# Nanobody substitutions against a NirD/YgiW/YdeI family protein

Target, a NirD/YgiW/YdeI family stress tolerance protein from Alphaproteobacteria (possibly one domain of it): MTRLALFAAVSVLATSALAYELTTVDQLQPYEQAALKGTVERVTDDDTFVFRDSTGTIRVYIGPHRMPVSVGEVITVKGQLDDDLPREIYADQLVLPDGQVVEVGGPYE

Starting nanobody (VHH), numbered sequentially: QVQLVESGGGLVQAGGSLRLSCAASGSISSAHEMGWYRQAPGKQRDFLAVIESNGYTHYADSVKGRFTISRDNAKNTAYLQMNSLKVEDTAVYYCAASLDLYSKSAYWGQGTQVTVSS

Predicted structure:
Amino acid sequence: MTRLALFAAVSVLATSALAYELTTVDQLQPYEQAALKGTVERVTDDDTFVFRDSTGTIRVYIGPHRMPVSVGEVITVKGQLDDDLPREIYADQLVLPDGQVVEVGGPYE
Amino acid sequence: QVQLVESGGGLVQAGGSLRLSCAASGSISSAHEMGWYRQAPGKQRDFLAVIESNGYTHYADSVKGRFTISRDNAKNTAYLQMNSLKVEDTAVYYCAASLDLYSKSAYWGQGTQVTVSS
């Protein structure tokens, strides 16, 4: 007769908190969560803009959302870099100059 | 019409160095981005490095400190200096270029084999 000790299994649920490490365009790594502060340089499509910081430029894809930024704004982009060319960040959040957080992209894609 | 031609691949012993070149030709004044990728058999293609026309660079963590990308804008040529090579660096190395910030596609070279022997 095998005795089973009942241990409460602590299911490690995947944390829903996204840990965005602040970085720069030149330090981005594919598929890692990242936050970048810089300037909107150009809007190139209804779902895409060019972002610049002191280390480089990168396209930011926001998915099927209204473009919430304008050229010249200083923002924070939160998302993940793809590993293809042309290089793009798939953004999850944008932090606007007034501190407003705008949800973009995400799993709805 | 842009054509990318890689050169400089070959066989090298572990710990050694190679310098790859990628010359872009055709209807191009200056590519916005030029980059290097590699693919080993049975693996996904890996990003290695990219350089913008203004000299800004970006490296994959796996090669930082060992690989250096550079470019000569007058020749539309990018270079990849690979030092301290390891057997794990064995792959086909590809050059890629995007022309400007509006382009949705990239041009790719045919690749050059790098083989690192122990």

The site on the target includes strand residues Thr44, Val50, Thr57 and Arg59, and loops spanning Asp26 to Pro30 and Asp83 to Arg87. The nanobody meets it with all three CDRs and part of its framework.

Every structure and binding outcome here comes from computation, not measurement. Each candidate is built on, and compared with, the best design so far, called the template.

## p.Leu101Ile

Q: What does p.Leu101Ile do in CDR3?

A: It is predicted to impair binding. Leu101 lies against target Val50 and hydrogen-bonds through its backbone to target Arg59, whereas the candidate has no reliable docked structure. Isoleucine branches closer to the backbone, which may spoil that fit. The template stays.

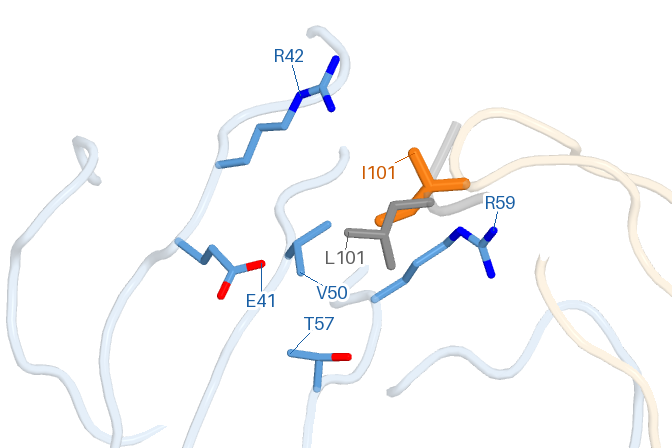
Position 101 with p.Leu101Ile (old side chain gray, new orange) near target Val50 and Arg59 (blue). Here and below, any dashes link polar atoms that lie close in one sampled model; the description keeps to bonds found in a majority of the models.

## p.Tyr56Phe and p.Ser105Asn

Q: How does p.Tyr56Phe in CDR2 fare with p.Ser105Asn in CDR3?

A: Predicted affinity is essentially unchanged, so neither is kept. Phe56 still covers target Thr55 and Gly56 and adds Ser54, suggesting that the hydroxyl is dispensable. Either residue at 105 only grazes target Pro86. Binder Lys104 loses its salt bridge to target Asp45.

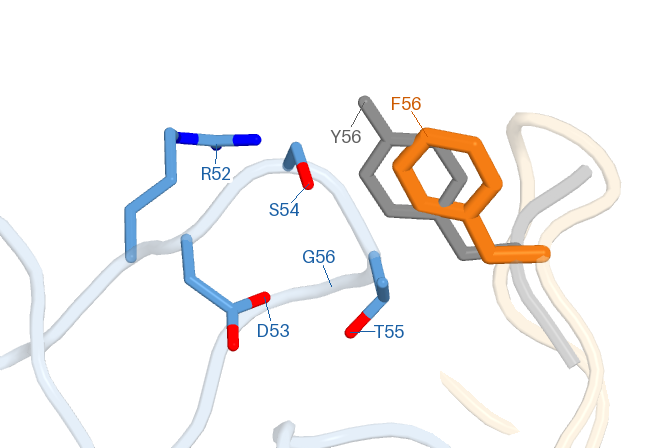
The p.Tyr56Phe substitution beside target Ser54, Thr55 and Gly56.

## p.His58Asn

Q: What follows from p.His58Asn in CDR2?

A: Predicted affinity increases, making this the template. His58 rests on target Asp26, Gln27 and Leu28, and hydrogen-bonds to Arg87 and the Leu28 backbone. Asn58 gives up the Arg87 bond but bonds to the backbones of both Asp26 and Leu28. A compact amide probably suits this loop's exposed backbone.

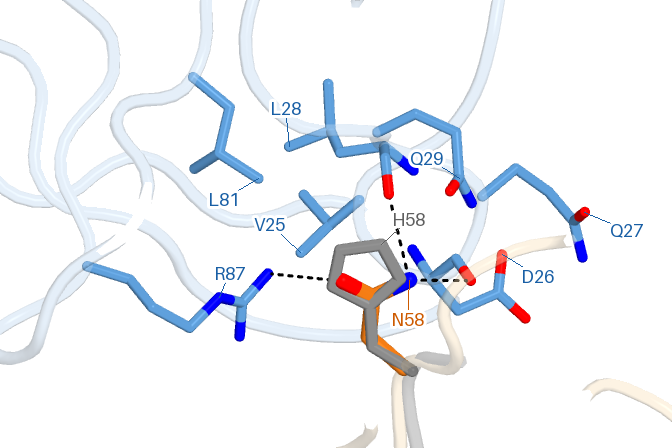
The p.His58Asn substitution among target Asp26, Gln27, Leu28 and Arg87.

## p.Val50Gln

Q: And p.Val50Gln, also in CDR2?

A: It is predicted to destabilize the complex severely and is discarded. Binder Val50 sits against target Arg87, but with glutamine no convincing complex emerges. A longer, polar side chain may fit poorly there.

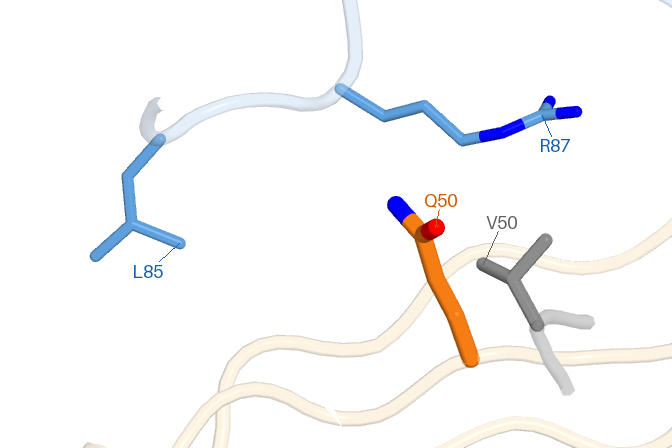
The p.Val50Gln substitution near target Leu85 and Arg87.

## p.Tyr102Ile and p.Lys104Asp

Q: What happens when CDR3 takes p.Tyr102Ile and p.Lys104Asp?

A: The pair is predicted to boost binding, and both carry forward. Ile102 only brushes the target, giving up tyrosine's hydrogen bond to Arg42 and its packing on Arg42 and Thr44. Asp104 trades lysine's salt bridge with target Asp45 for one with Arg59, despite the like charge of target Glu88 nearby.

Binder Leu101 also gains packing against target Arg59, while binder Tyr37 and Asn58 lose, respectively, contact with Asp84 and a bond to Asp26. Closer engagement of Arg59 may explain the gain, but neither substitution is tested alone.

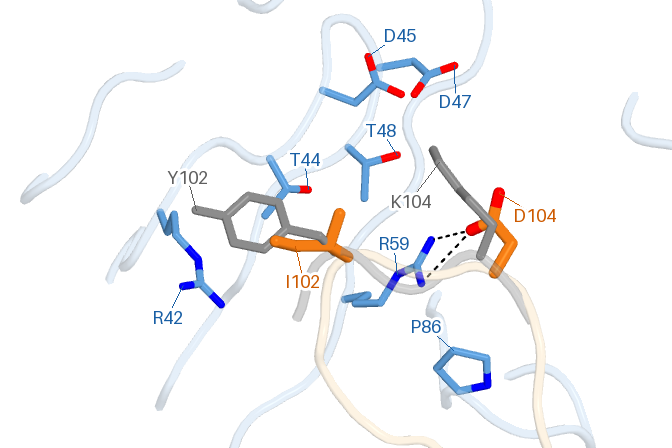
The p.Tyr102Ile and p.Lys104Asp substitutions with target Arg42, Thr44, Asp45 and Arg59.

## p.Ser98Asp and p.Ile102Phe

Q: How do p.Ser98Asp and p.Ile102Phe affect CDR3?

A: Predicted binding holds steady, and so does the template. Asp98 exchanges serine's contact with target Pro86 for a salt bridge to Arg59, and Phe102 spreads over target Arg42, Thr44 and Val50. However, binder Glu33 loses packing on target Leu85 and Arg87 and a bond to the latter's backbone. Gains and losses may cancel.

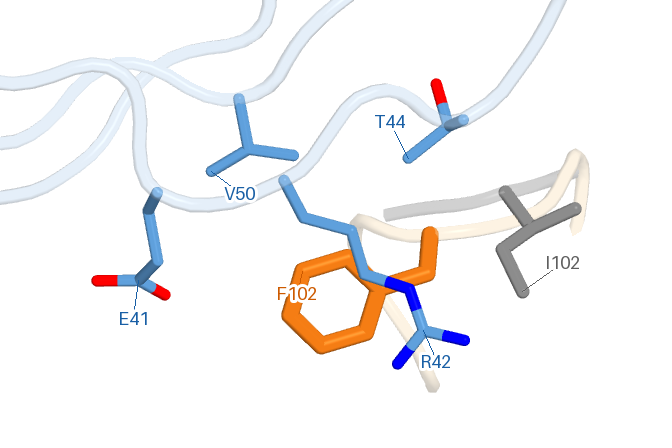
The p.Ile102Phe substitution beside target Arg42, Thr44 and Val50.

## p.Gly35Asn and p.Tyr56Met

Q: What comes of p.Gly35Asn in CDR1 with p.Tyr56Met in CDR2?

A: Predicted affinity decreases sharply, and both are dropped. In the template, Gly35 just reaches target Leu85 and Tyr56 covers target Thr55 and Gly56. The candidate cannot be placed with confidence. A side chain at 35 might crowd the interface, though methionine could also be responsible.

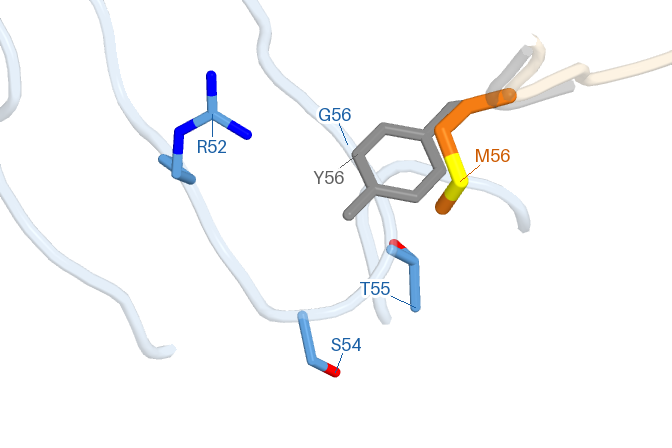
The p.Tyr56Met substitution near target Thr55 and Gly56.

## p.Val50Ala and p.Ser98Val

Q: What about p.Val50Ala in CDR2 with p.Ser98Val in CDR3?

A: They are predicted to diminish binding greatly, so the template stands. No dependable binding mode remains. Alanine offers target Arg87 less surface than valine does, and Val98 may be awkward where serine meets target Pro86. Their effects cannot be separated.

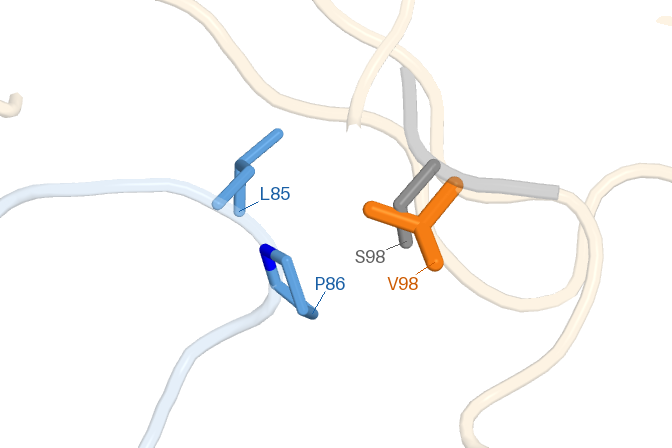
The p.Ser98Val substitution beside target Leu85 and Pro86.

## p.Ser103Gly and p.Asp104Ser

Q: How does CDR3 respond to p.Ser103Gly and p.Asp104Ser?

A: A large drop in affinity is predicted, and neither is retained. Both original residues hold target Arg59, Ser103 by a backbone hydrogen bond and Asp104 by a salt bridge. The candidate's docking is uncertain, perhaps because glycine loosens the loop while serine removes the charge.

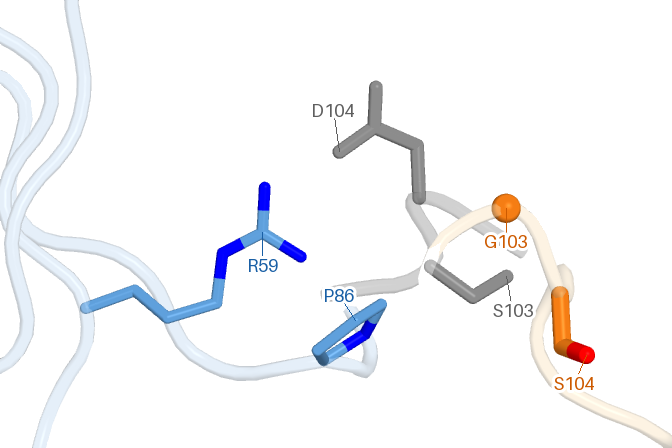
The p.Ser103Gly and p.Asp104Ser substitutions overlaid on the template's pose, with target Arg59 and Pro86.

## p.Val50Ala and p.Ser103Tyr

Q: What if p.Val50Ala in CDR2 accompanies p.Ser103Tyr in CDR3?

A: This combination is predicted to impair binding severely and is set aside. It yields no trustworthy pose. Tyrosine's bulk could disturb the backbone bond from 103 to target Arg59. Still, every candidate replacing binder Val50 fares badly, suggesting that its fit against target Arg87 matters.

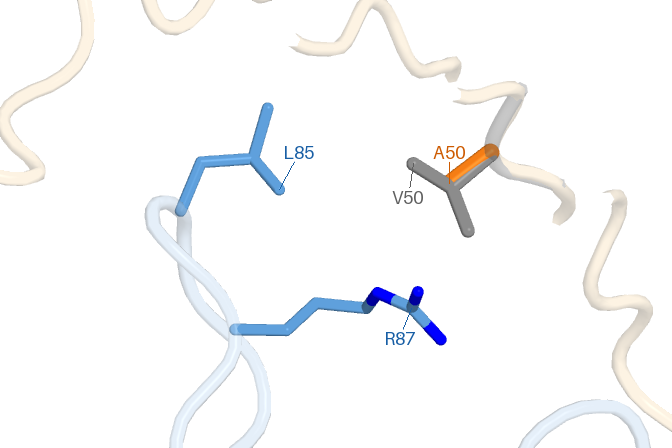
The p.Val50Ala substitution overlaid on the template's pose, near target Leu85 and Arg87.

## p.Ala96Ile and p.Leu101Gln

Q: What is the effect of p.Ala96Ile and p.Leu101Gln in CDR3?

A: The modelled complex is strongly destabilized, leaving the template in place. Ala96 contacts target Leu85, and Leu101 contacts target Val50 and Arg59. The candidate finds no credible arrangement. Isoleucine may be too large at 96, or glutamine too polar for leucine's hydrophobic role.

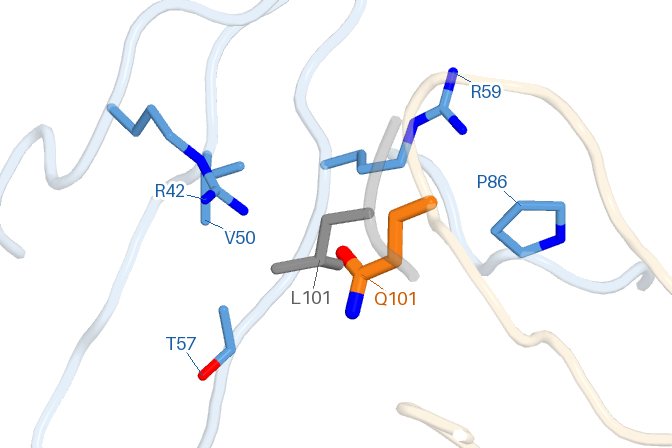
The p.Leu101Gln substitution overlaid on the template's pose, with target Val50 and Arg59.

## p.Ser29Glu and p.Tyr56Ser

Q: Where do p.Ser29Glu in CDR1 and p.Tyr56Ser in CDR2 lead?

A: They are predicted to improve binding and join the template. Ser56 replaces the ring's packing on target Thr55 and Gly56 with a hydrogen bond to the Thr55 backbone. Binder position 29 has no consistent contact before or after. The new bond is a plausible cause, though a contribution from Glu29 cannot be excluded.

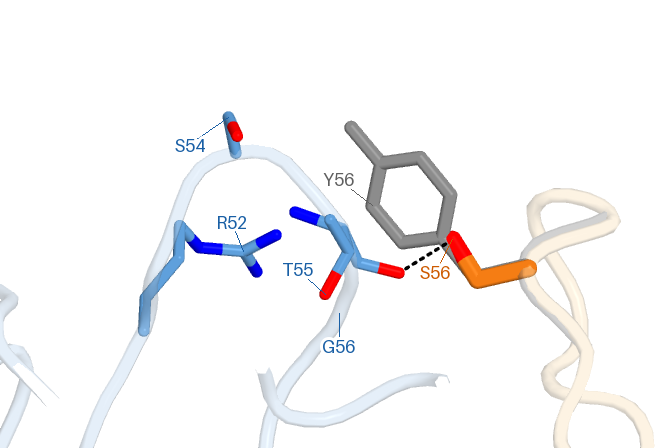
The p.Tyr56Ser substitution beside target Thr55 and Gly56.

## p.Ser98Gly

Q: What does p.Ser98Gly do in CDR3?

A: Predicted affinity falls steeply, so serine stays. Ser98 rests against target Pro86, and the glycine candidate has no well-defined pose. Because the earlier Asp98 candidate tolerates losing that contact, added loop flexibility may be the better explanation.

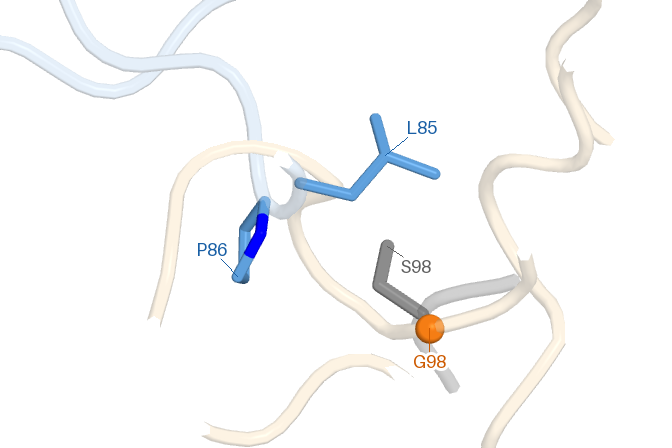
The p.Ser98Gly substitution overlaid on the template's pose, near target Leu85 and Pro86.

## p.His32Glu and p.Glu52Asp

Q: How does p.His32Glu in CDR1 combine with p.Glu52Asp in CDR2?

A: Binding is predicted to stay about level, and neither is adopted. Glu32 loses histidine's hydrogen bond to target Thr57. The shorter Asp52 loses glutamate's bonds to Thr57 and its salt bridge with target Arg87. New contacts elsewhere, including a backbone bond from binder Ile102 to target Arg59, may compensate.

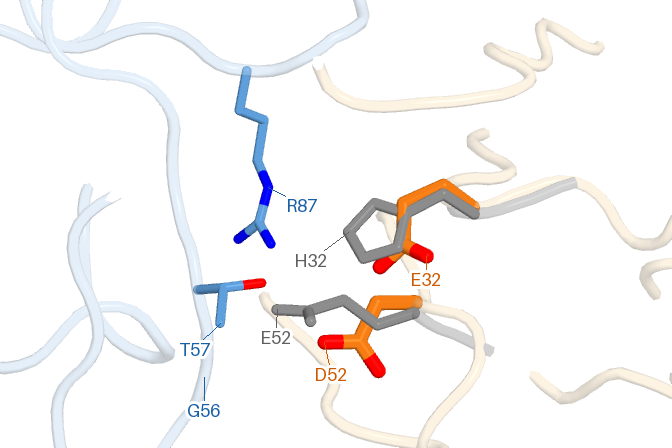
The p.His32Glu and p.Glu52Asp substitutions with target Gly56, Thr57 and Arg87.

## p.Ala31Ile and p.Ser105Thr

Q: What results from p.Ala31Ile in CDR1 and p.Ser105Thr in CDR3?

A: Together they are predicted to stabilize the complex, giving a new template. Position 31 makes no lasting contact, and 105 still only skims target Pro86, so their own contacts do not explain the gain. Elsewhere, binder Ile102 gains a backbone bond to target Arg59, and binder Glu52 stops packing against target Gly56.

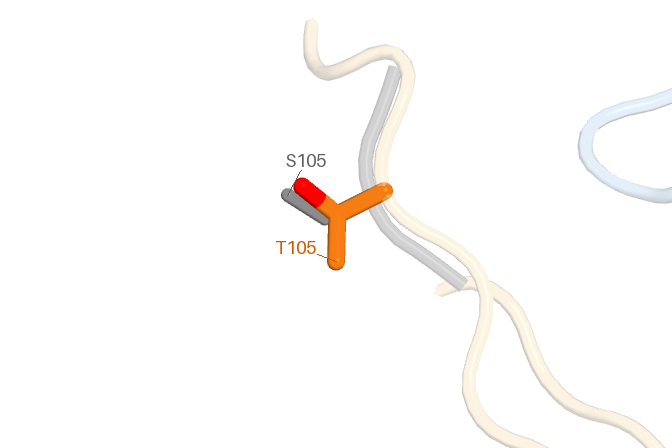
A close-up of p.Ser105Thr, with no target residue near enough to draw.

## p.Glu52Gln

Q: How does p.Glu52Gln fare in CDR2?

A: It is predicted to diminish binding and is not kept. Gln52 retains the bond to target Thr57's backbone but loses the one to its side chain, along with the Arg87 salt bridge. Binder Glu33 also loses its bond to Arg87's backbone. Since the Asp52 candidate holds level without the bridge, nearby negative charge may matter more than the bridge itself.

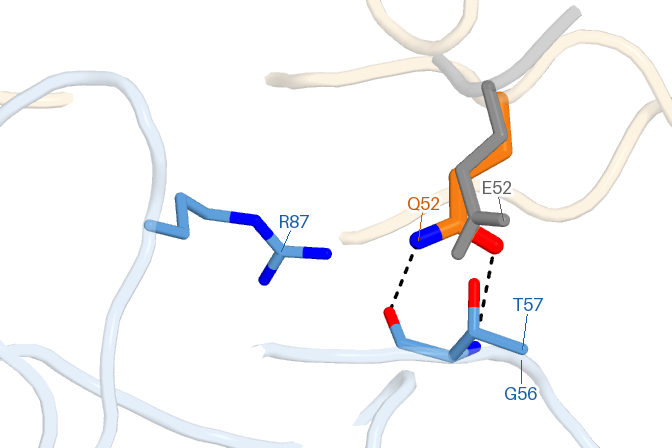
The p.Glu52Gln substitution near target Thr57 and Arg87.

## p.Asn58Asp and p.Asp104Ser

Q: What happens with p.Asn58Asp in CDR2 and p.Asp104Ser in CDR3?

A: Predicted affinity decreases dramatically, and the template is unchanged. Asn58 contacts target Asp26 and the Leu28 backbone, while Asp104 pairs with target Arg59. The candidate docks without confidence. Asp58 may repel Asp26, and Ser104 cannot form a salt bridge, so either could be the cause.

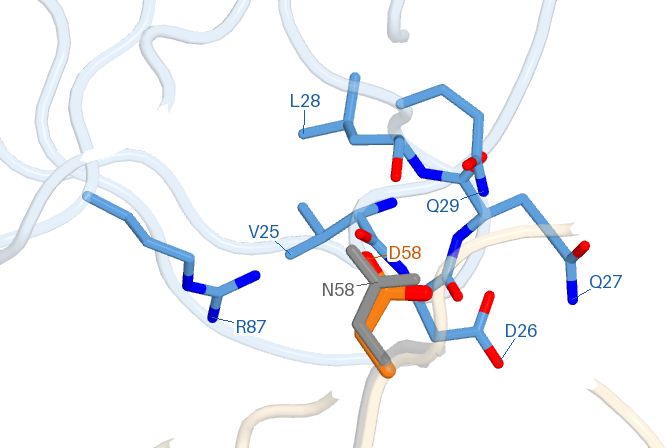
The p.Asn58Asp substitution overlaid on the template's pose, with target Asp26, Leu28 and Arg87.

## The overall best design

The best design carries p.Ser29Glu, p.Ala31Ile, p.Tyr56Ser, p.His58Asn, p.Tyr102Ile, p.Lys104Asp and p.Ser105Thr. It is predicted to bind far better than the starting nanobody, with a confidently modelled interface.

Final sequence: QVQLVESGGGLVQAGGSLRLSCAASGSIESIHEMGWYRQAPGKQRDFLAVIESNGSTNYADSVKGRFTISRDNAKNTAYLQMNSLKVEDTAVYYCAASLDLISDTAYWGQGTQVTVSS

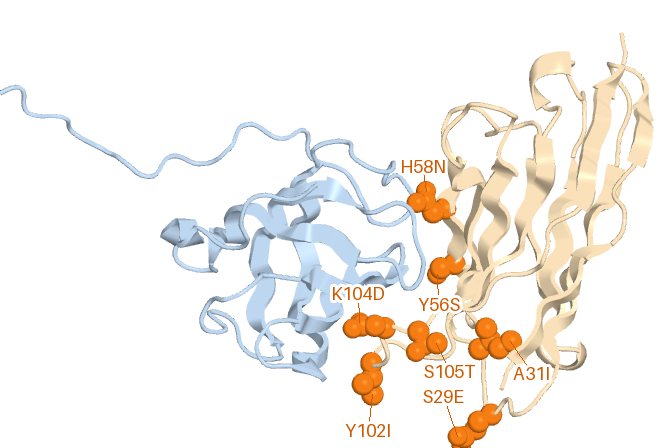
The final complex, with the target pale blue, the binder pale orange and side chains that differ from the start as orange spheres.

## What this target wants

The predictions favor a binder that surrounds two target arginines. Arg87 takes acidic partners at binder positions 33 and 52, with valine at 50 for packing. Arg59 takes backbone hydrogen bonds from binder residues 101 to 103 and a salt bridge from Asp104, while Leu101 covers both it and target Val50.

Small, neutral polar side chains are favored along the target's backbone: Asn58 at Leu28 and, less certainly, Ser56 at Thr55. Binder Ala96 and Ser98 fit against target Leu85 and Pro86. The framework adds contacts whose importance is untested: Tyr37 with target Leu85, Arg45 with Asp84, Phe47 with Pro30, Asp61 with Gln29 and Lys64 with Gln27.

In the binder, the predictions argue against glutamine at 50 or 52, isoleucine at 101 and glycine at 98. On evidence from paired substitutions only, they also discourage shrinking Val50, enlarging Gly35 or Ala96, replacing Ser103, putting an acid at 58 and removing the charge at 104.